Side-chain changes in a minibinder against MPN domain-containing protein

The target is MPN domain-containing protein.

Target sequence: MSYVVADSRPESLSLIAAQHEDWIIRQAITLLEQRIFKAGPVLNSPAAVRDYLHLKLVAEPNEVFAVVFLNCQHQVLAYEPMFKGTVDQTSVYPRVLVQRALALNASAVILAHQHPSGMTVPSAADQALTDRLKAALAMVDVRVVDHFIVGKGTPYSFAESGLL

Starting binder sequence: GYLSQAEIDAMIDALASELALYFPEERRHIERRALRVLARNMANVKARRLPSGRLTREDLEEVLREFRRQFEEMLAQQ

Backbone model:
């Protein structure tokens, strides 16, 4: 067993740090929510939304496929954990995503999910799912801006990698 | 003089990486990201209060000292 306590740090501080692990992440999430959902979200950067999705997915108790819904001015309308459990084509339903996008009057979405393995490289199944969702949303004029895969390290971006 | 955004980001990243060492190895990446978000916010607030809207190295060092102090105070609470 490797100690989670840093070598030079008192053990009691390490236990307090473990208790505060989620608290620090929660504070960062709260801050980002204030910036993302406040009047004037136009000042939000793509980096802030990426940080938000990464932190939110880590904070979820289960594996989650999440969606950020955007209006035509790129303002965030909502964050929704759409599906929980193993993420694949049999567990993520385009019809539900389309229904929510229309209900929120969204013009675009950002997709995100985590890989339990910690690897951020998309599988062939991830790519096929993304293509399916992109096609379904396009039929109702909703654009997929990106799909982030969260694992260990920096989330993988489909858009930055040319897969969208 | 005033720091570039890249210099500000580098100094914030360095502190966030240092403070992340208080956490278990498997959590360090996510805690570092959260710490970076929080520290960057403090730097942005400081910059907005300045007439120039920009930070000197001394300004940012002051922000990062205060951030470290608050982090250490949080860890000391029971």
């Amino acid at each position: 067993m490797s100690y989670v306590v840093a070598d030079s740090r008192p053990e009691s501080l390490s236990l307090i740090a473990a208790q505060h692990e989620d608290w620090i992440i929660r504070q960062a999430i709260t801050l980002l929510e204030q910036r993302i959902f406040k009047a004037g979200p136009v000042l939000n950067s793509p980096a802030a939304v990426r940080d938000y999705l990464h932190l939110k997915l880590v904070a979820e108790p289960n594996e989650v496929f999440a969606v950020v819904f955007l209006n035509c001015q790129h303002q965030v309308l909502a964050y929704e954990p759409m599906f929980k459990g193993t993420v694949d084509q049999t567990s993520v339903y385009p019809r539900v995503l389309v229904q929510r996008a229309l209900a929120l009057n969204a013009s675009a979405v950002i997709l995100a999910h985590q890989h339990p393995s910690g690897m951020t490289v998309p599988s062939a199944a991830d790519q096929a799912l993304t293509d399916r969702l992109k096609a379904a949303l396009a039929m109702v004029d909703v654009r997929v801006v990106d799909h982030f895969i969260v694992g260990k390290g920096t989330p993988y971006s489909f858009a930055e990698s040319g897969l969208l | 003089g005033y720091l570039s955004q890249a210099e500000i980001d580098a100094m914030i990243d360095a502190l966030a990486s240092e403070l992340a060492l208080y956490f278990p190895e498997e959590r360090r990446h996510i805690e570092r990201r959260a710490l970076r978000v929080l520290a960057r916010n403090m730097a942005n607030v400081k910059a907005r209060r300045l007439p120039s809207g920009r930070l000197t190295r001394e300004d940012l060092e002051e922000v990062l000292r205060e951030f470290r102090r608050q982090f250490e105070e949080m860890l000391a609470q029971q």

All structures and binding outcomes described here are computational predictions, and none comes from an assay.

1. The interaction made by the E31M variant is predicted to gain strength over the starting design. In the binder's second helix, Glu31 lies against target Glu21 and Ile25. Methionine keeps these contacts and adds target Ile24. The gain probably comes from removing a negative charge beside Glu21 and offering a flexible, nonpolar chain to the isoleucines. Elsewhere, binder Arg27 loses its salt bridge to target Asp22, binder Ile30 leaves target Ile25, and binder Arg33 moves away from the like charge of target Arg50. This variant becomes the current lead.

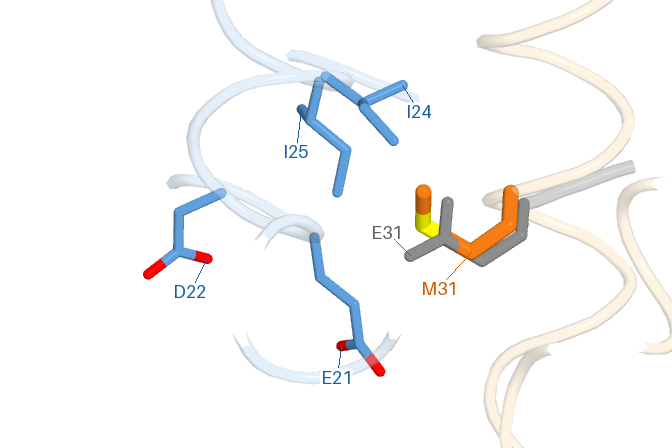
The E31M change beside target Glu21, Asp22, Ile24 and Ile25, with the old side chain in gray, the new one in orange and target residues in blue. Throughout, dashed lines are the polar contacts of just the one model drawn; the description keeps to bonds found in a majority of the models.

2. In comparison to the current lead, the binder carrying A34L shows a large loss of predicted affinity. Ala34, also in the second helix, rests on target Ile25. With leucine, the binder cannot be placed reliably, so its new contacts are unknown. The helix may sit too close to the target here to admit a branched side chain. Alanine stays.

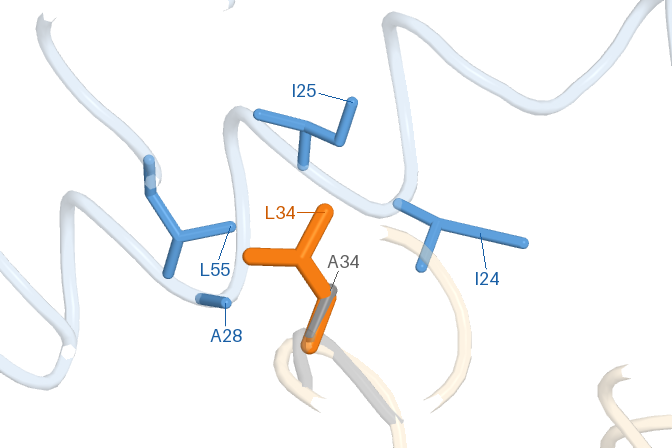
The A34L variant laid onto the lead's pose, with target Ile24, Ile25, Ala28 and Leu55.

3. For N41H, predicted binding to the target is about steady. Asn41, farther along the second helix, touches target Leu31, and histidine does the same. The ring finds no new partner, which fits the similar outcome. The change is not carried forward.

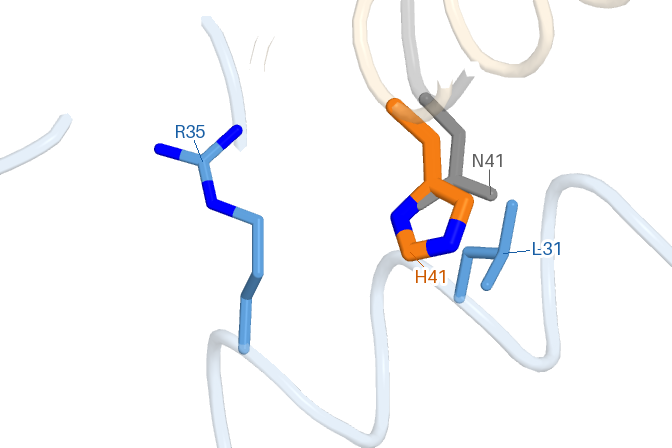
The N41H change beside target Leu31 and Arg35.

4. The interaction made by the R27A variant is predicted to lose much strength against the current lead. Near the start of the second helix, Arg27 lies along target Glu21 and forms a salt bridge with it. Alanine has neither the reach nor the charge to do this, and the variant yields no dependable bound structure. The pairing probably helps anchor this end of the helix, and arginine is retained.

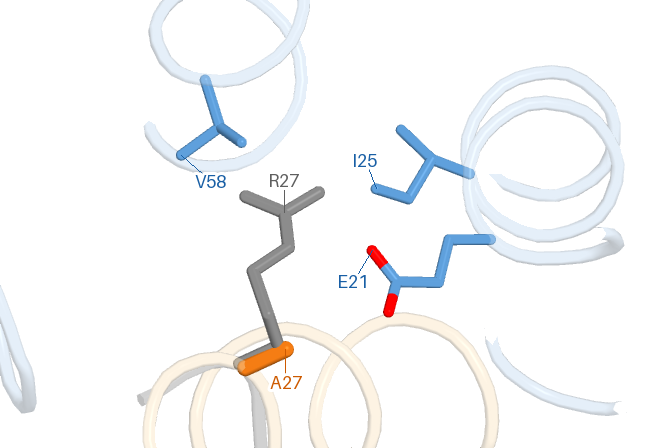
The R27A variant laid onto the lead's pose, with target Glu21, Ile25 and Val58.

5. In comparison to the current lead, the binder carrying L38F shows a loss of modelled affinity. Leu38, in the second helix, sits against target Gln27 and Ala28. Phenylalanine keeps Gln27 and reaches target Ile24 and Leu31, but leaves Ala28. A rigid ring may settle less well than an aliphatic chain into the hollow over that small residue, even though it spreads farther. The lead is unchanged.

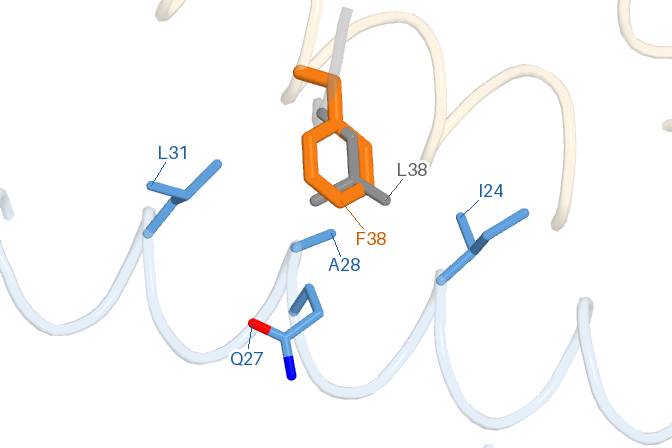
The L38F change beside target Ile24, Gln27, Ala28 and Leu31.

6. For R36K, computed binding to the target is essentially steady. Arg36, in the second helix, forms a salt bridge with target Asp51, whereas the shorter lysine holds no lasting contact. Binder Arg33 also comes near target Arg50 again. The bridge appears to contribute little, perhaps because Arg33 also pairs with Asp51. Arg36 remains in the lead.

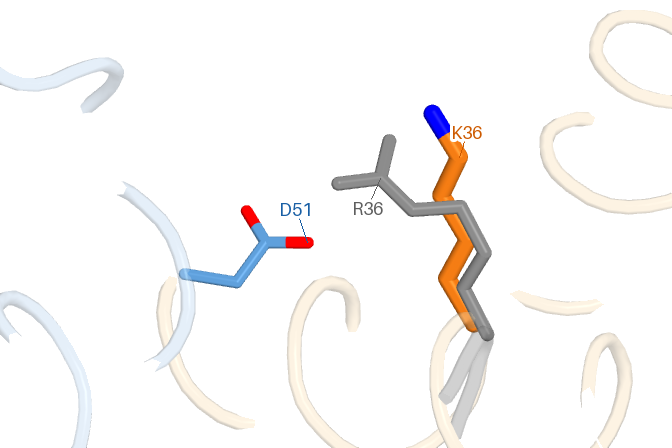
The R36K change beside target Asp51.

7. The interaction made by the variant combining L21V, M31K and F71Y is predicted to lose strength against the current lead. Leu21, in the binder's first helix, has no stable target contact, Met31 covers target Glu21, Ile24 and Ile25, and Phe71, in the third helix, only grazes Ile24. The variant's position on the target is uncertain. A lysine charge or a tyrosine hydroxyl could be unwelcome beside the isoleucines, and valine could weaken its helix, but these effects cannot be separated. None of the changes is kept.

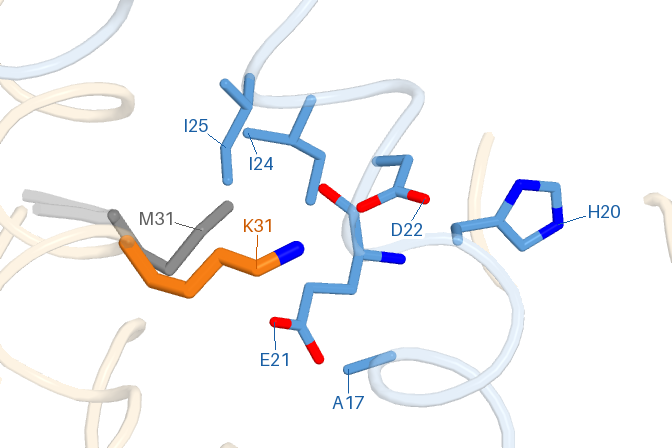
The M31K change with target Ala17, His20, Glu21, Asp22, Ile24 and Ile25.

8. In comparison to the current lead, the binder carrying L21T shows no real change in predicted affinity. Leu21 makes no persistent contact with the target, and threonine merely brushes target Arg9. This first-helix position seems peripheral enough to accept a smaller, polar residue. The lead keeps leucine.

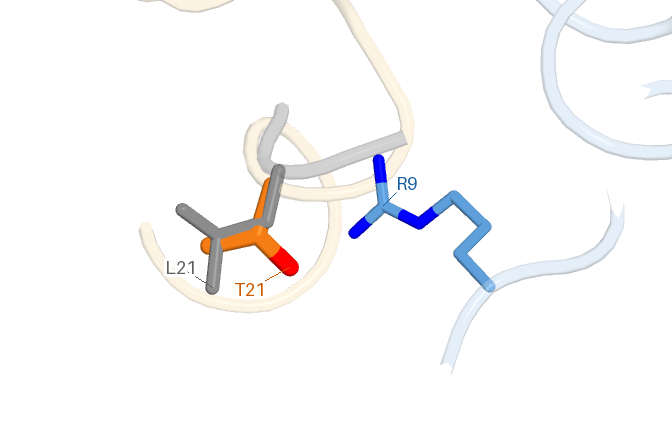
The L21T change beside target Arg9.

9. For R33V together with M74F, predicted binding to the target is higher. In the second helix, Arg33 lies against target Asp51 and His54, forming a salt bridge with the former and a hydrogen bond with the latter. Valine gives up these polar bonds and rests on Asp51 and target Leu55. In the third helix, Phe74 keeps the contacts of Met74 with target His20, Trp23 and Ile24, and adds a backbone hydrogen bond to His20. Binder Leu38 also reaches target Leu31. Nonpolar contact with Leu55 and a ring against the aromatic patch could each help, but neither change is tested alone. Both enter the current lead.

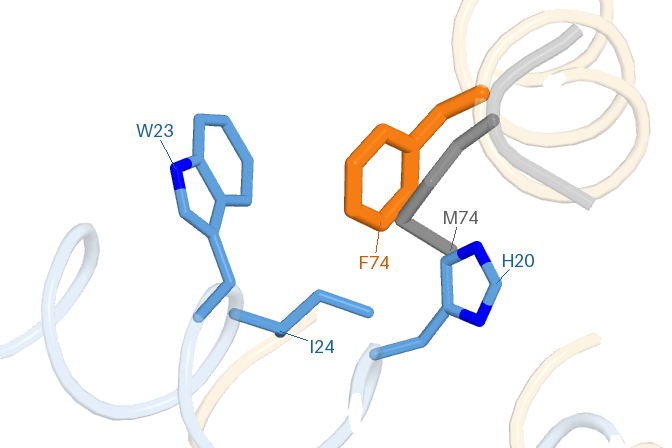
The M74F change beside target His20, Trp23 and Ile24.

10. The interaction made by the L75F variant is predicted to lose strength against the current lead. Leu75, near the end of the third helix, touches target His20, and phenylalanine has the same partner. The contacts do not explain the loss, although a second ring next to binder Phe74 may be hard to accommodate. Leucine is retained.

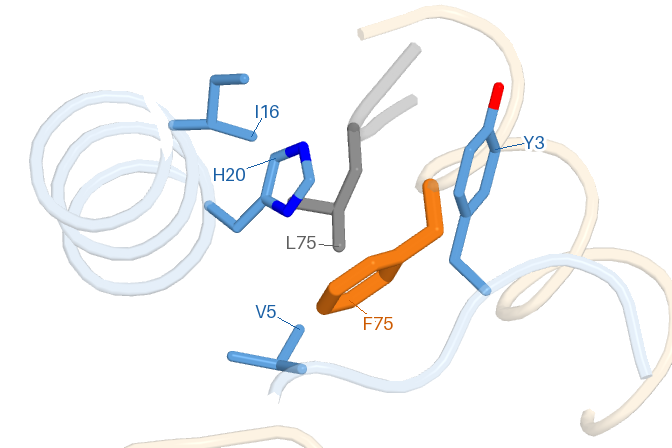
The L75F change with target Tyr3, Val5, Ile16 and His20.

11. In comparison to the current lead, the binder carrying M31R shows a large loss of expected affinity. Arginine forms a salt bridge with target Glu21 but abandons the contacts of Met31 with target Ile24 and Ile25. The binder shifts: its Arg27 no longer lies along Glu21, its His29 leaves target Gly153 and Thr154, and its Val37 meets target Asp51. Methionine outperforms both glutamate and arginine here, suggesting that nonpolar coverage of the isoleucines matters more than charge pairing. Met31 stays.

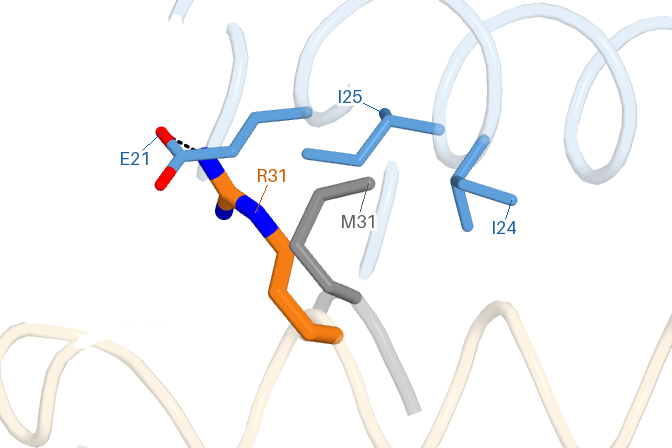
The M31R change beside target Glu21, Ile24 and Ile25.

12. For N41H, now made in the lead containing Val33 and Phe74, modelled binding to the target is higher. Histidine again simply replaces asparagine against target Leu31, while binder Leu38 loses its contact with that residue. The ring may cover Leu31 better in this setting, but the contacts do not show why the outcome differs from variant 3. His41 joins the current lead.

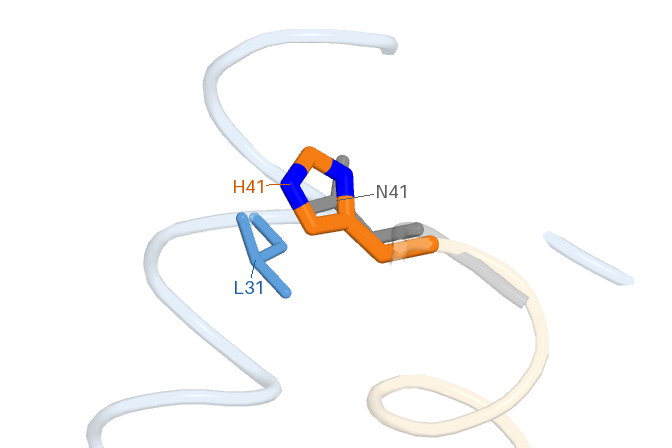
The N41H change beside target Leu31.

13. The interaction made by the variant combining I30V, V37W and L38I is predicted to gain strength over the current lead. All three positions lie in the second helix. Val30 keeps the contacts of Ile30 with target His54 and Val58 but loses Leu55. Where Val37 touches target Ala28 and Leu32, tryptophan extends across Leu32, Arg35, Ala48 and Asp51, and hydrogen-bonds to Asp51. Ile38 retains target Gln27 and Ala28 and adds Leu31, while binder Glu26 meets target Lys152. The indole's broad footprint is a plausible source of the gain, although this variant cannot apportion credit. All three changes are carried forward.

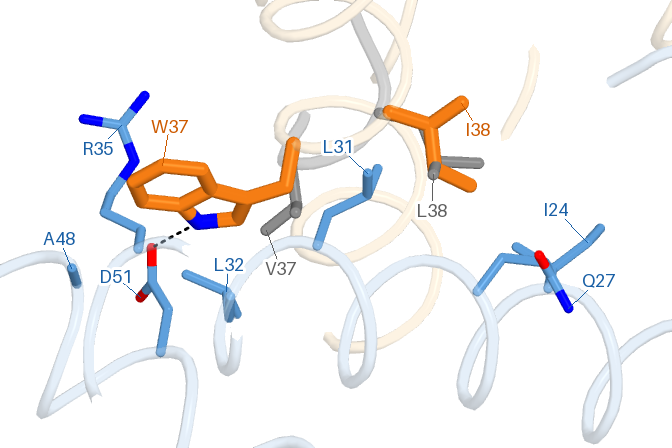
The V37W and L38I changes with target Ile24, Gln27, Leu31, Leu32, Arg35, Ala48 and Asp51.

14. In comparison to the current lead, the binder carrying W37L shows a large loss of predicted affinity. Leucine touches only target Ala28 and Leu32, giving up the tryptophan's contacts with Arg35, Ala48 and Asp51, including the hydrogen bond. Binder Val33 also leaves target Leu55, and binder Ala34 leaves target Ile24. In this setting, a smaller aliphatic chain appears unable to replace the indole's reach and polar NH. Tryptophan stays.

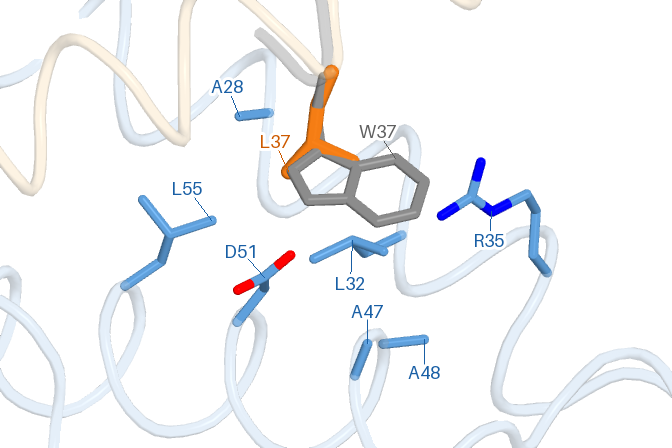
The W37L change with target Ala28, Leu32, Arg35, Ala47, Ala48, Asp51 and Leu55.

15. For W37F, computed binding to the target is much lower. Phenylalanine keeps target Leu32 and Asp51 and adds Leu55, while binder His29 gains target His54. However, the ring misses target Arg35 and Ala48 and cannot donate a hydrogen bond to Asp51. Aromatic character alone therefore seems insufficient, although the roles of size and hydrogen bonding remain unresolved. Trp37 is retained.

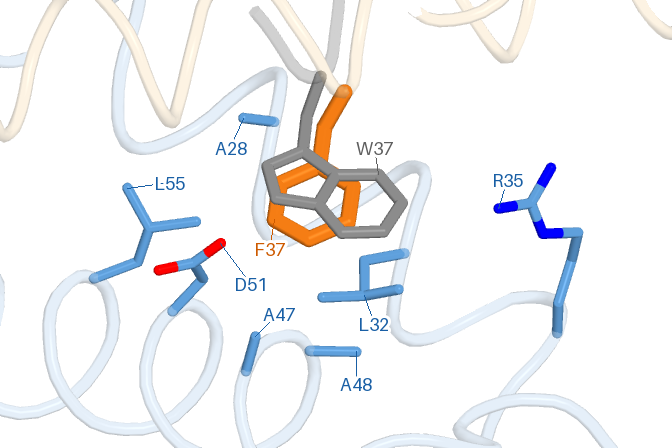
The W37F change with target Ala28, Leu32, Arg35, Ala47, Ala48, Asp51 and Leu55.

The best design overall is variant 13, which carries I30V, E31M, R33V, V37W, L38I, N41H and M74F. It is predicted to bind far better than the starting design, and its interface is modelled with confidence.

Final binder sequence: GYLSQAEIDAMIDALASELALYFPEERRHVMRVALRWIARHMANVKARRLPSGRLTREDLEEVLREFRRQFEEFLAQQ

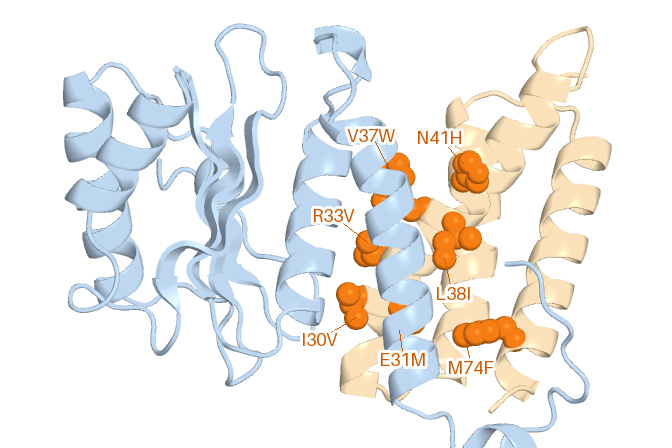
The final complex, with the target in pale blue, the binder in pale orange and side chains that differ from the start as orange spheres.

Against this target, the predictions favor a binder whose second helix presents a largely nonpolar face with a few well-placed polar groups. The clearest preferences are for binder Arg27 paired with target Glu21, methionine at 31 over target Ile24 and Ile25, a small residue at 34, and tryptophan at 37 spanning target Leu32, Arg35, Ala48 and Asp51. Binder position 38 suits an aliphatic chain over target Gln27 and Ala28, and histidine at 41 helps against target Leu31 in one of two settings. Valines at binder positions 30 and 33, facing target His54, Leu55 and Val58, and Phe74, against target His20, Trp23 and Ile24, are supported only as parts of combined changes. Binder positions 21 and 36 tolerate threonine and lysine, respectively. The predictions disfavor truncating Arg27, placing a charge at 31, adding bulk at 34, introducing phenylalanine at 38 or 75, and replacing Trp37 with leucine or phenylalanine.